Student: One leucine, on a strand of the target, lies against four side chains of the starting binder. The target is a Bacteroidota 8-oxo-dGTP diphosphatase: MQSAIRVTCAIIFENKQVLCAQRSKNMSHPLLWEFPGGKIEERETESACIIREIKEELNIEINILERLESHYHTYPQKKEIELIPFICGYKSGNFKLKEHKEIRWVPICEIDQLDWAAADIPIMKFILNKYCSLQKISK

The binder is a 79-residue minibinder: SLKRRVLEELFEKIKEVLIFPGDERVFNAFRRKFERIKGLLDGEAYSLINQLYEAFKKEDYARAYEVYAKLSEYRERNQ

How should I read the comparisons?

Tutor: Every structure and binding outcome here is a computed prediction, with no assay behind it. Each mutant is compared with the template, the best design so far.

Student: Binder Ile19, in helix 1, rests against target Phe13, Tyr131 and that leucine, Leu65. Is p.Ile19Trp a tighter or a looser binder?

Tutor: Far looser, in the prediction. No reliable bound arrangement emerges, perhaps because the indole is too large for this hydrophobic patch.

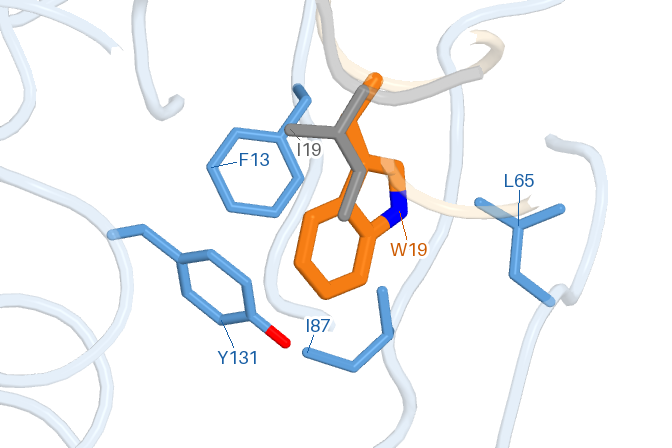
The p.Ile19Trp site, with the old side chain gray, the new one orange, and target Phe13, Leu65, Ile87 and Tyr131 blue. Throughout, dashed lines are the polar contacts of just the one model drawn; the text goes by what most predictions agree on, which may be fewer bonds.

Student: Binder Lys15, also in helix 1, lies against target Glu66 and forms a salt bridge with it. Does p.Lys15Phe give better affinity?

Tutor: No, poorer predicted affinity. The ring meets target Glu66 and Ile87, but the bridge is gone, and a bulky aromatic may fit awkwardly here.

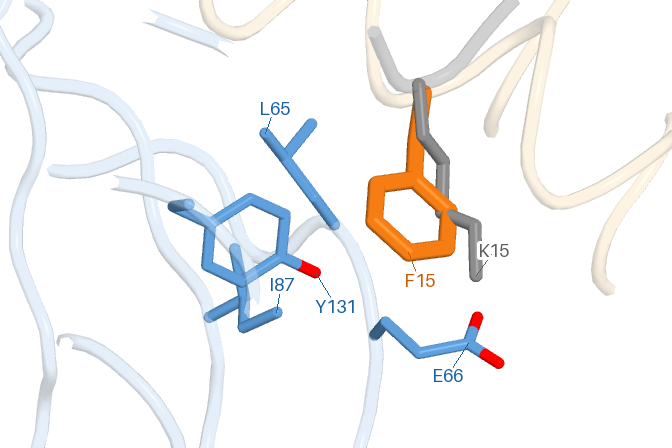
The p.Lys15Phe change with target Leu65, Glu66, Ile87 and Tyr131.

Student: In helix 4, binder Tyr65 touches target Asn63 and Leu65. With p.Tyr65Glu, is binding predicted to drop?

Tutor: Yes, steeply, and the binder cannot be placed with confidence. A carboxylate probably cannot replace the broad ring covering that strand.

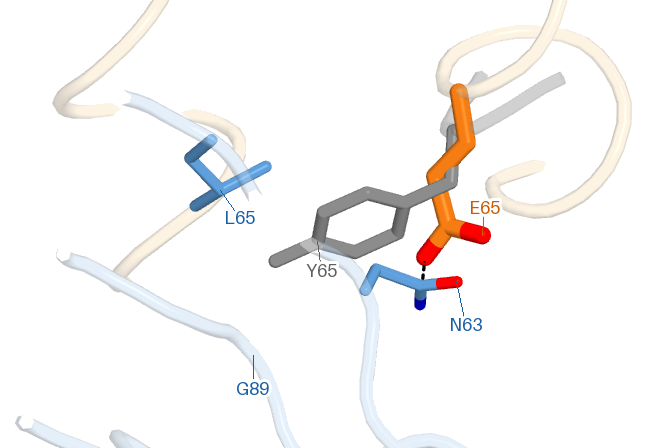
The p.Tyr65Glu change with target Asn63, Leu65 and Gly89.

Student: Nearby, binder Tyr68 leans on target Leu65 and hydrogen-bonds to its backbone. Does p.Tyr68Glu make it bind better?

Tutor: No, it is predicted to bind worse. Glutamate still touches the leucine but loses the hydrogen bond, and its charge probably suits that nonpolar neighbour poorly.

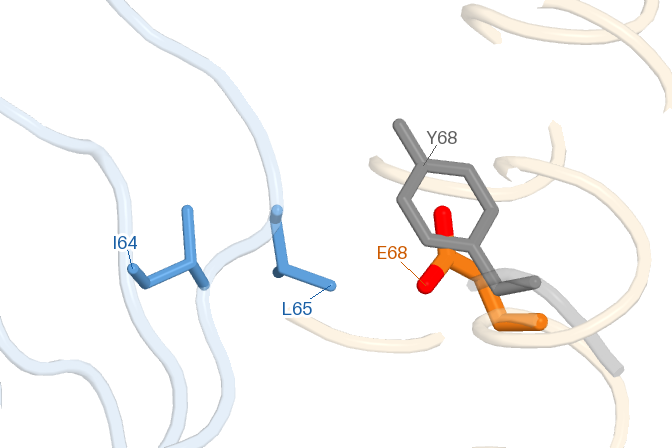
The p.Tyr68Glu change with target Ile64 and Leu65.

Student: Binder Glu16, in helix 1, contacts target Leu134. Which way, if any, does p.Glu16Val move binding?

Tutor: Predicted binding stays put. Valine touches the same leucine, which suggests that this contact does not depend on the charge.

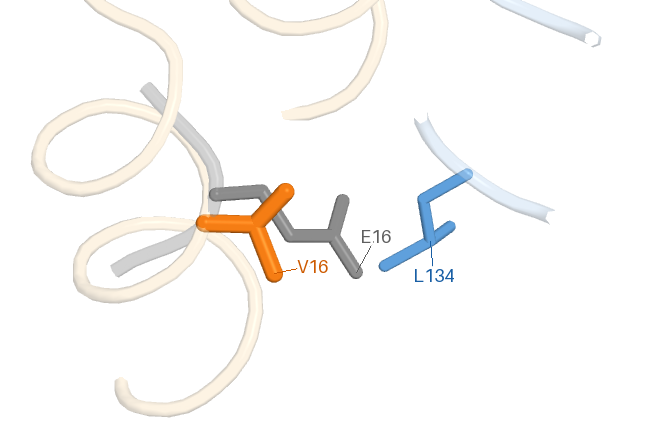
The p.Glu16Val change beside target Leu134.

Student: Back to binder Ile19, among target Phe13, Leu65 and Tyr131. Does p.Ile19Phe lose affinity?

Tutor: Yes, the predicted loss is large, with no dependable complex. Phenylalanine is hydrophobic too, so size and shape seem to be the trouble.

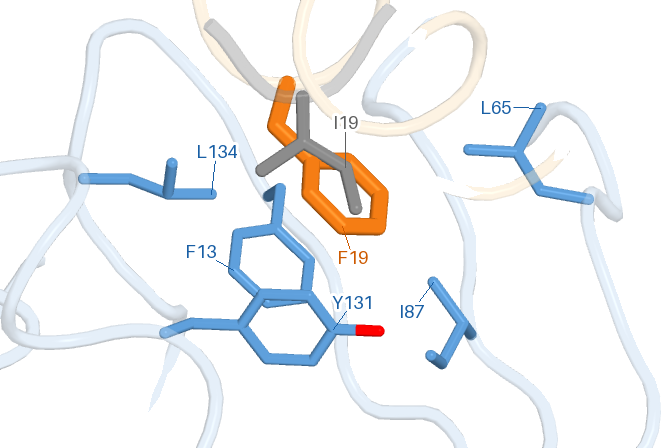
The p.Ile19Phe change with target Phe13, Leu65, Ile87, Tyr131 and Leu134.

Student: Is p.Tyr68His tighter or looser, given the tyrosine's packing and backbone hydrogen bond at target Leu65?

Tutor: Neither; computed affinity about matches the template, which stays unchanged. Histidine lacks the hydrogen bond here, but a ring against the leucine may be enough.

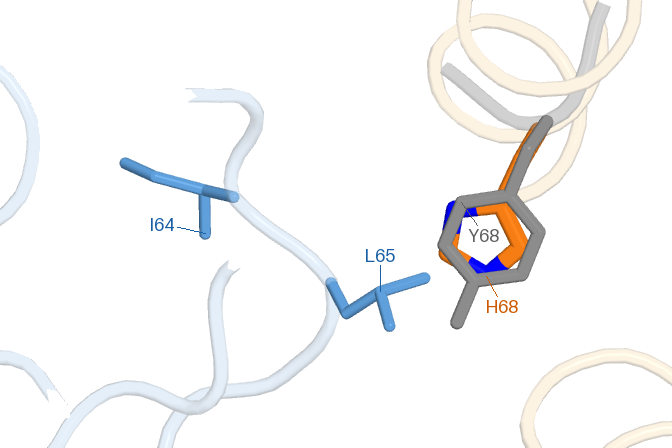
The p.Tyr68His change with target Ile64 and Leu65.

Student: Does p.Lys15Val, replacing the lysine that pairs with target Glu66, give better affinity?

Tutor: Yes, better predicted affinity, and this mutant becomes the template. Valine only grazes target Leu65, Glu66 and Ile87. Binder Arg75 now bridges to that glutamate, while binder Ile19 trades target Leu65 for Ile87. A compact side chain may let its neighbours settle more favorably.

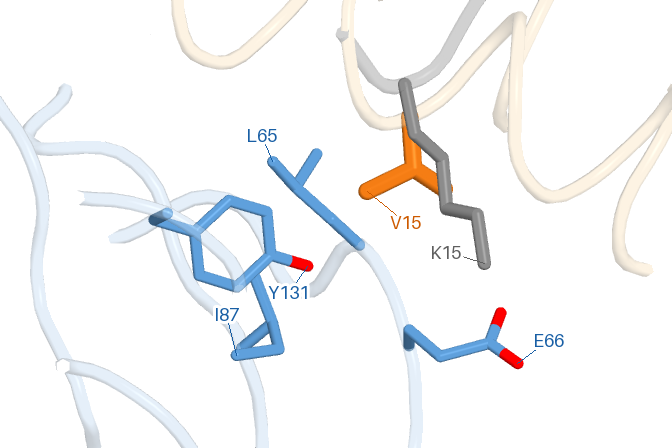
The p.Lys15Val change with target Leu65, Glu66, Ile87 and Tyr131.

Student: Binder Glu12, in helix 1, lies against target Lys130 in a salt bridge. With p.Glu12Trp, is binding predicted to drop?

Tutor: Yes, it is. Tryptophan reaches target Glu66, Leu68, Ile87 and Lys130, but the wider contact apparently fails to repay the lost charge pair.

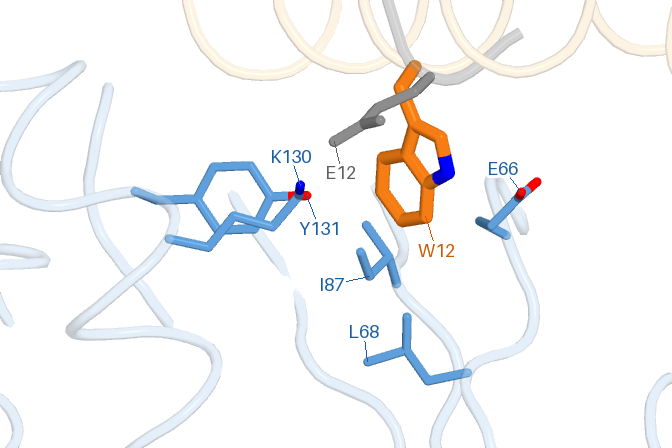
The p.Glu12Trp change with target Glu66, Leu68, Ile87, Lys130 and Tyr131.

Student: Does p.Glu16Asp, shortening the acid beside target Leu134, improve binding?

Tutor: No, modelled binding stays about the same. Aspartate keeps that contact, so length seems to matter little.

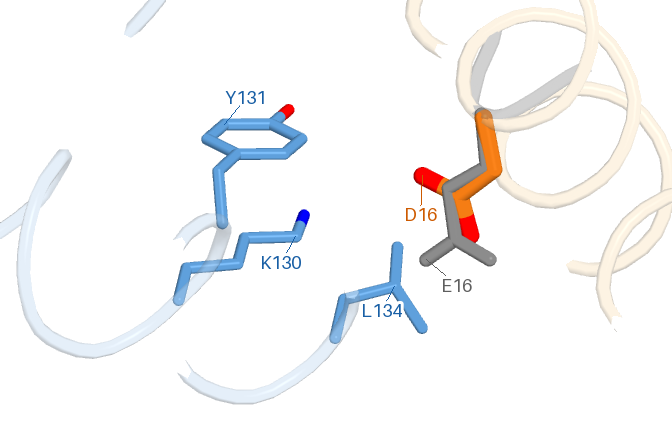
The p.Glu16Asp change with target Lys130, Tyr131 and Leu134.

Student: Binder Arg25, in helix 2, touches target Ile137 and Ser138, hydrogen-bonding to the isoleucine's backbone. Where does p.Arg25Asn move binding?

Tutor: It is predicted to stay level. Asparagine hardly reaches either residue, which suggests that the arginine's contacts contribute little.

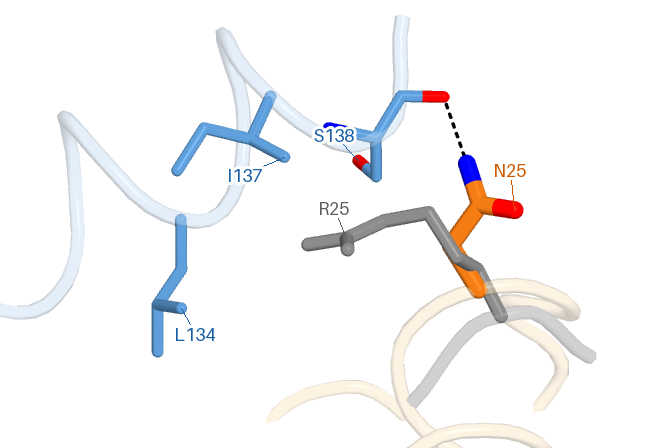
The p.Arg25Asn change with target Leu134, Ile137 and Ser138.

Student: In the Val15 template, binder Tyr68 still meets target Leu65 and bonds to its backbone. Does p.Tyr68His lose affinity here?

Tutor: No, it gains predicted affinity and is carried forward. This time histidine keeps both the packing and the hydrogen bond. Binder Val15 may let the smaller ring sit better, so a change's value can depend on its surroundings.

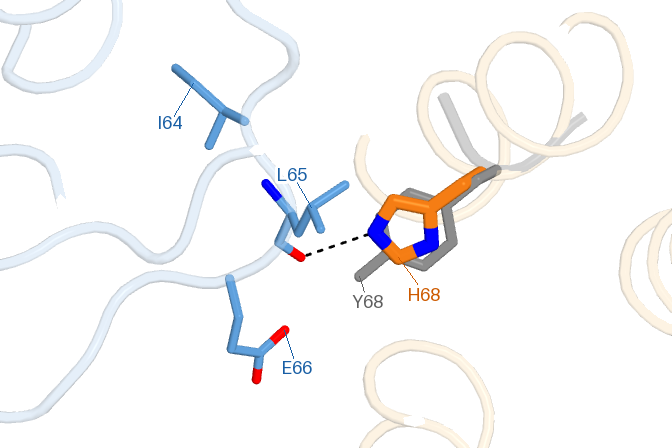
The p.Tyr68His change with target Ile64, Leu65 and Glu66.

Student: Binder Val15 now rests on target Leu65. Is p.Val15Arg tighter or looser?

Tutor: Looser, by prediction. Arginine touches that leucine and forms a salt bridge with target Glu66, but binder His68 loses its hydrogen bond and binder Ile19 leaves target Ile87. The long side chain probably unsettles its neighbours.

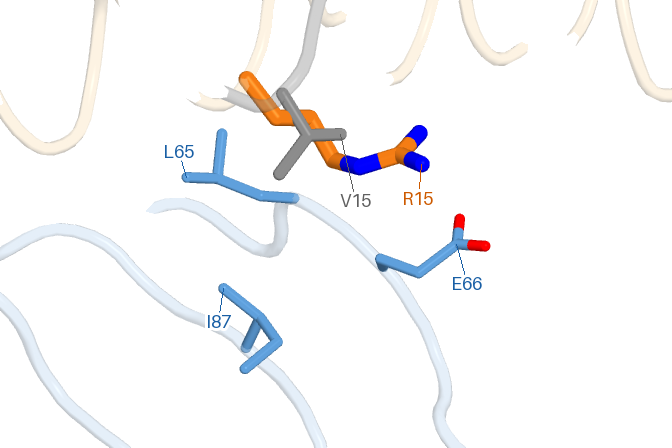
The p.Val15Arg change with target Leu65, Glu66 and Ile87.

Student: In this template, binder Arg25 simply lies against target Ile137. Does p.Arg25Trp give better affinity?

Tutor: No, about equal computed affinity. Tryptophan contacts target Ile137 and Ser138, so this position appears to accept very different side chains.

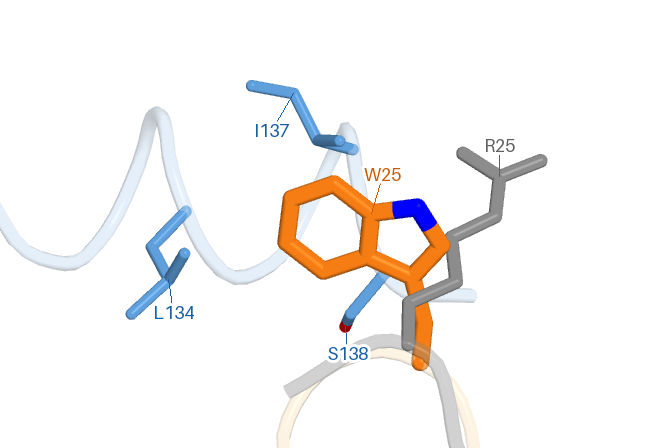
The p.Arg25Trp change with target Leu134, Ile137 and Ser138.

Student: Binder Arg75, in helix 4, has that salt bridge to target Glu66. With p.Arg75Asp, is binding predicted to drop?

Tutor: No, it is predicted to hold steady. Aspartate makes no lasting target contact, so the bridge looks dispensable, as solvent-exposed charge pairs often are.

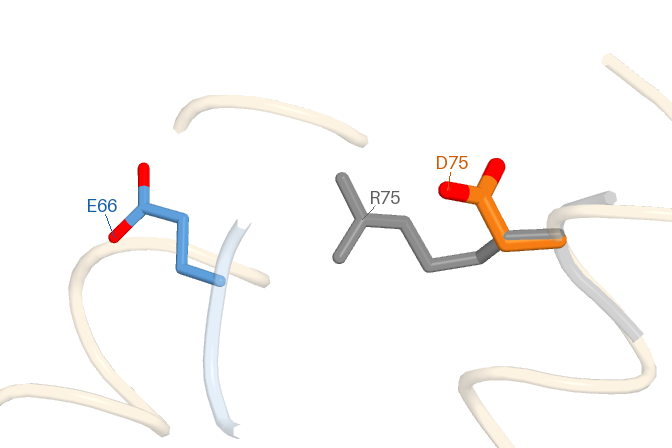
The p.Arg75Asp change with target Glu66.

Student: Binder Leu18, in helix 1, sits against target Leu65. Does p.Leu18Pro make it bind better?

Tutor: No, predicted binding is far worse, with no trustworthy placement. Proline lacks a backbone amide hydrogen and probably distorts the helix just before binder Ile19.

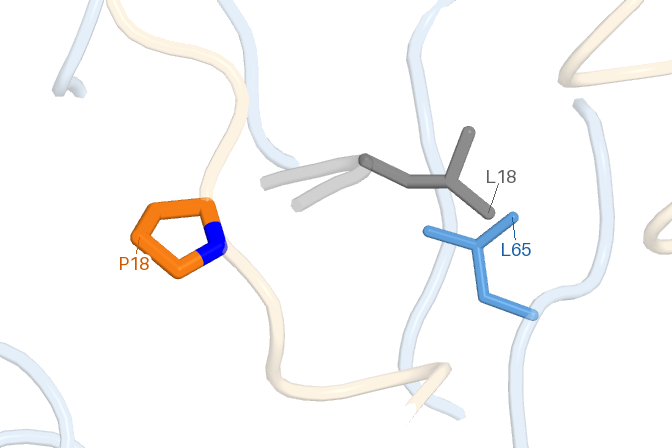
The p.Leu18Pro mutant laid onto the template's pose, beside target Leu65.

Student: At that same contact with target Leu65, which way does p.Leu18Phe move binding?

Tutor: Upward, in the prediction, making this the template. Phenylalanine stays on that leucine, while binder Val15 shifts from it to target Ile87, which binder Ile19 releases. The broader ring may cover the leucine better, though the contacts alone do not establish why.

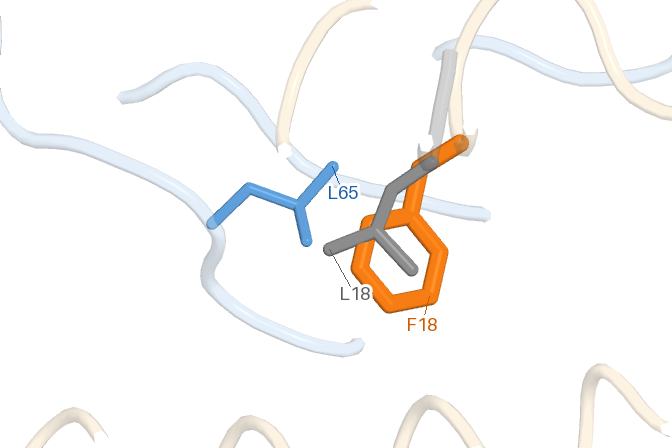
The p.Leu18Phe change beside target Leu65.

Student: Binder Ile19 now nestles against target Phe13 and Tyr131. Does p.Ile19Arg lose affinity?

Tutor: Yes, predicted affinity falls sharply, and no convincing complex forms. Burying a long, charged side chain among those rings is probably costly.

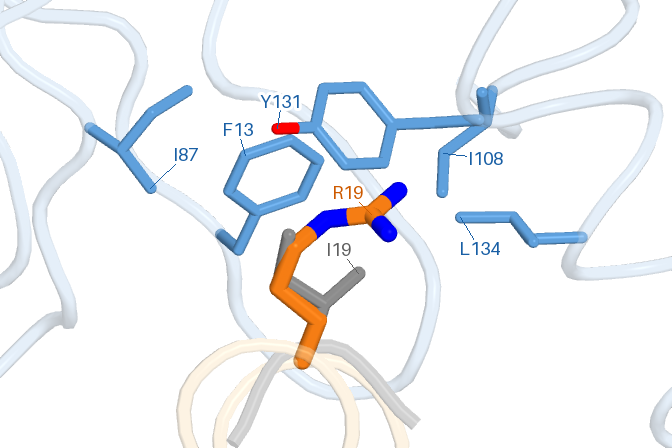
The p.Ile19Arg change with target Phe13, Ile87, Ile108, Tyr131 and Leu134.

Student: Which design comes out best overall?

Tutor: The one with p.Lys15Val + p.Leu18Phe + p.Tyr68His, predicted to bind far better than the start, with a confidently modelled interface: SLKRRVLEELFEKIVEVFIFPGDERVFNAFRRKFERIKGLLDGEAYSLINQLYEAFKKEDYARAYEVHAKLSEYRERNQ

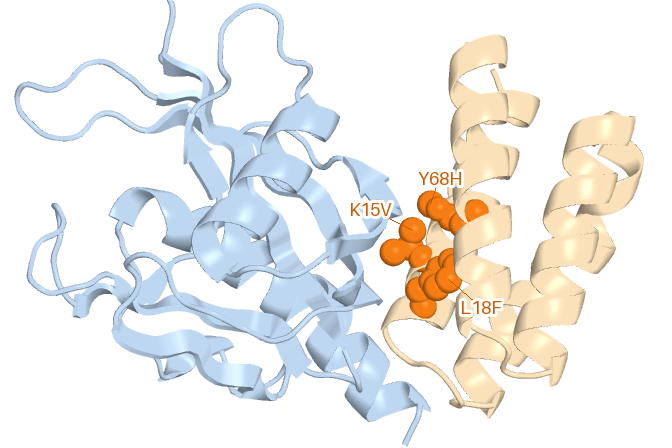
The final complex, with the target pale blue, the binder pale orange and side chains that differ from the start as orange spheres.

Student: So what does this target want from a binder?

Tutor: The predictions favor rings around target Leu65: binder Phe18, Tyr65 and His68, with the histidine bonding to the leucine's backbone. They favor compact valine at binder position 15, the setting in which that histidine helps, and isoleucine at 19 against target Phe13 and Tyr131. Glutamate is preferred to tryptophan at binder position 12.

In the binder's loop, Phe20 contacts target Lys16, Ile108, Tyr131, Leu134 and Gln135, and binder Asp23 hydrogen-bonds to target Ser138, though no mutant tests either. Binder positions 16, 25 and 75 tolerate the changes tried. On the binder, the predictions argue against aromatics or arginine at 19, long or bulky residues at 15, proline at 18, and glutamate at 65 or 68.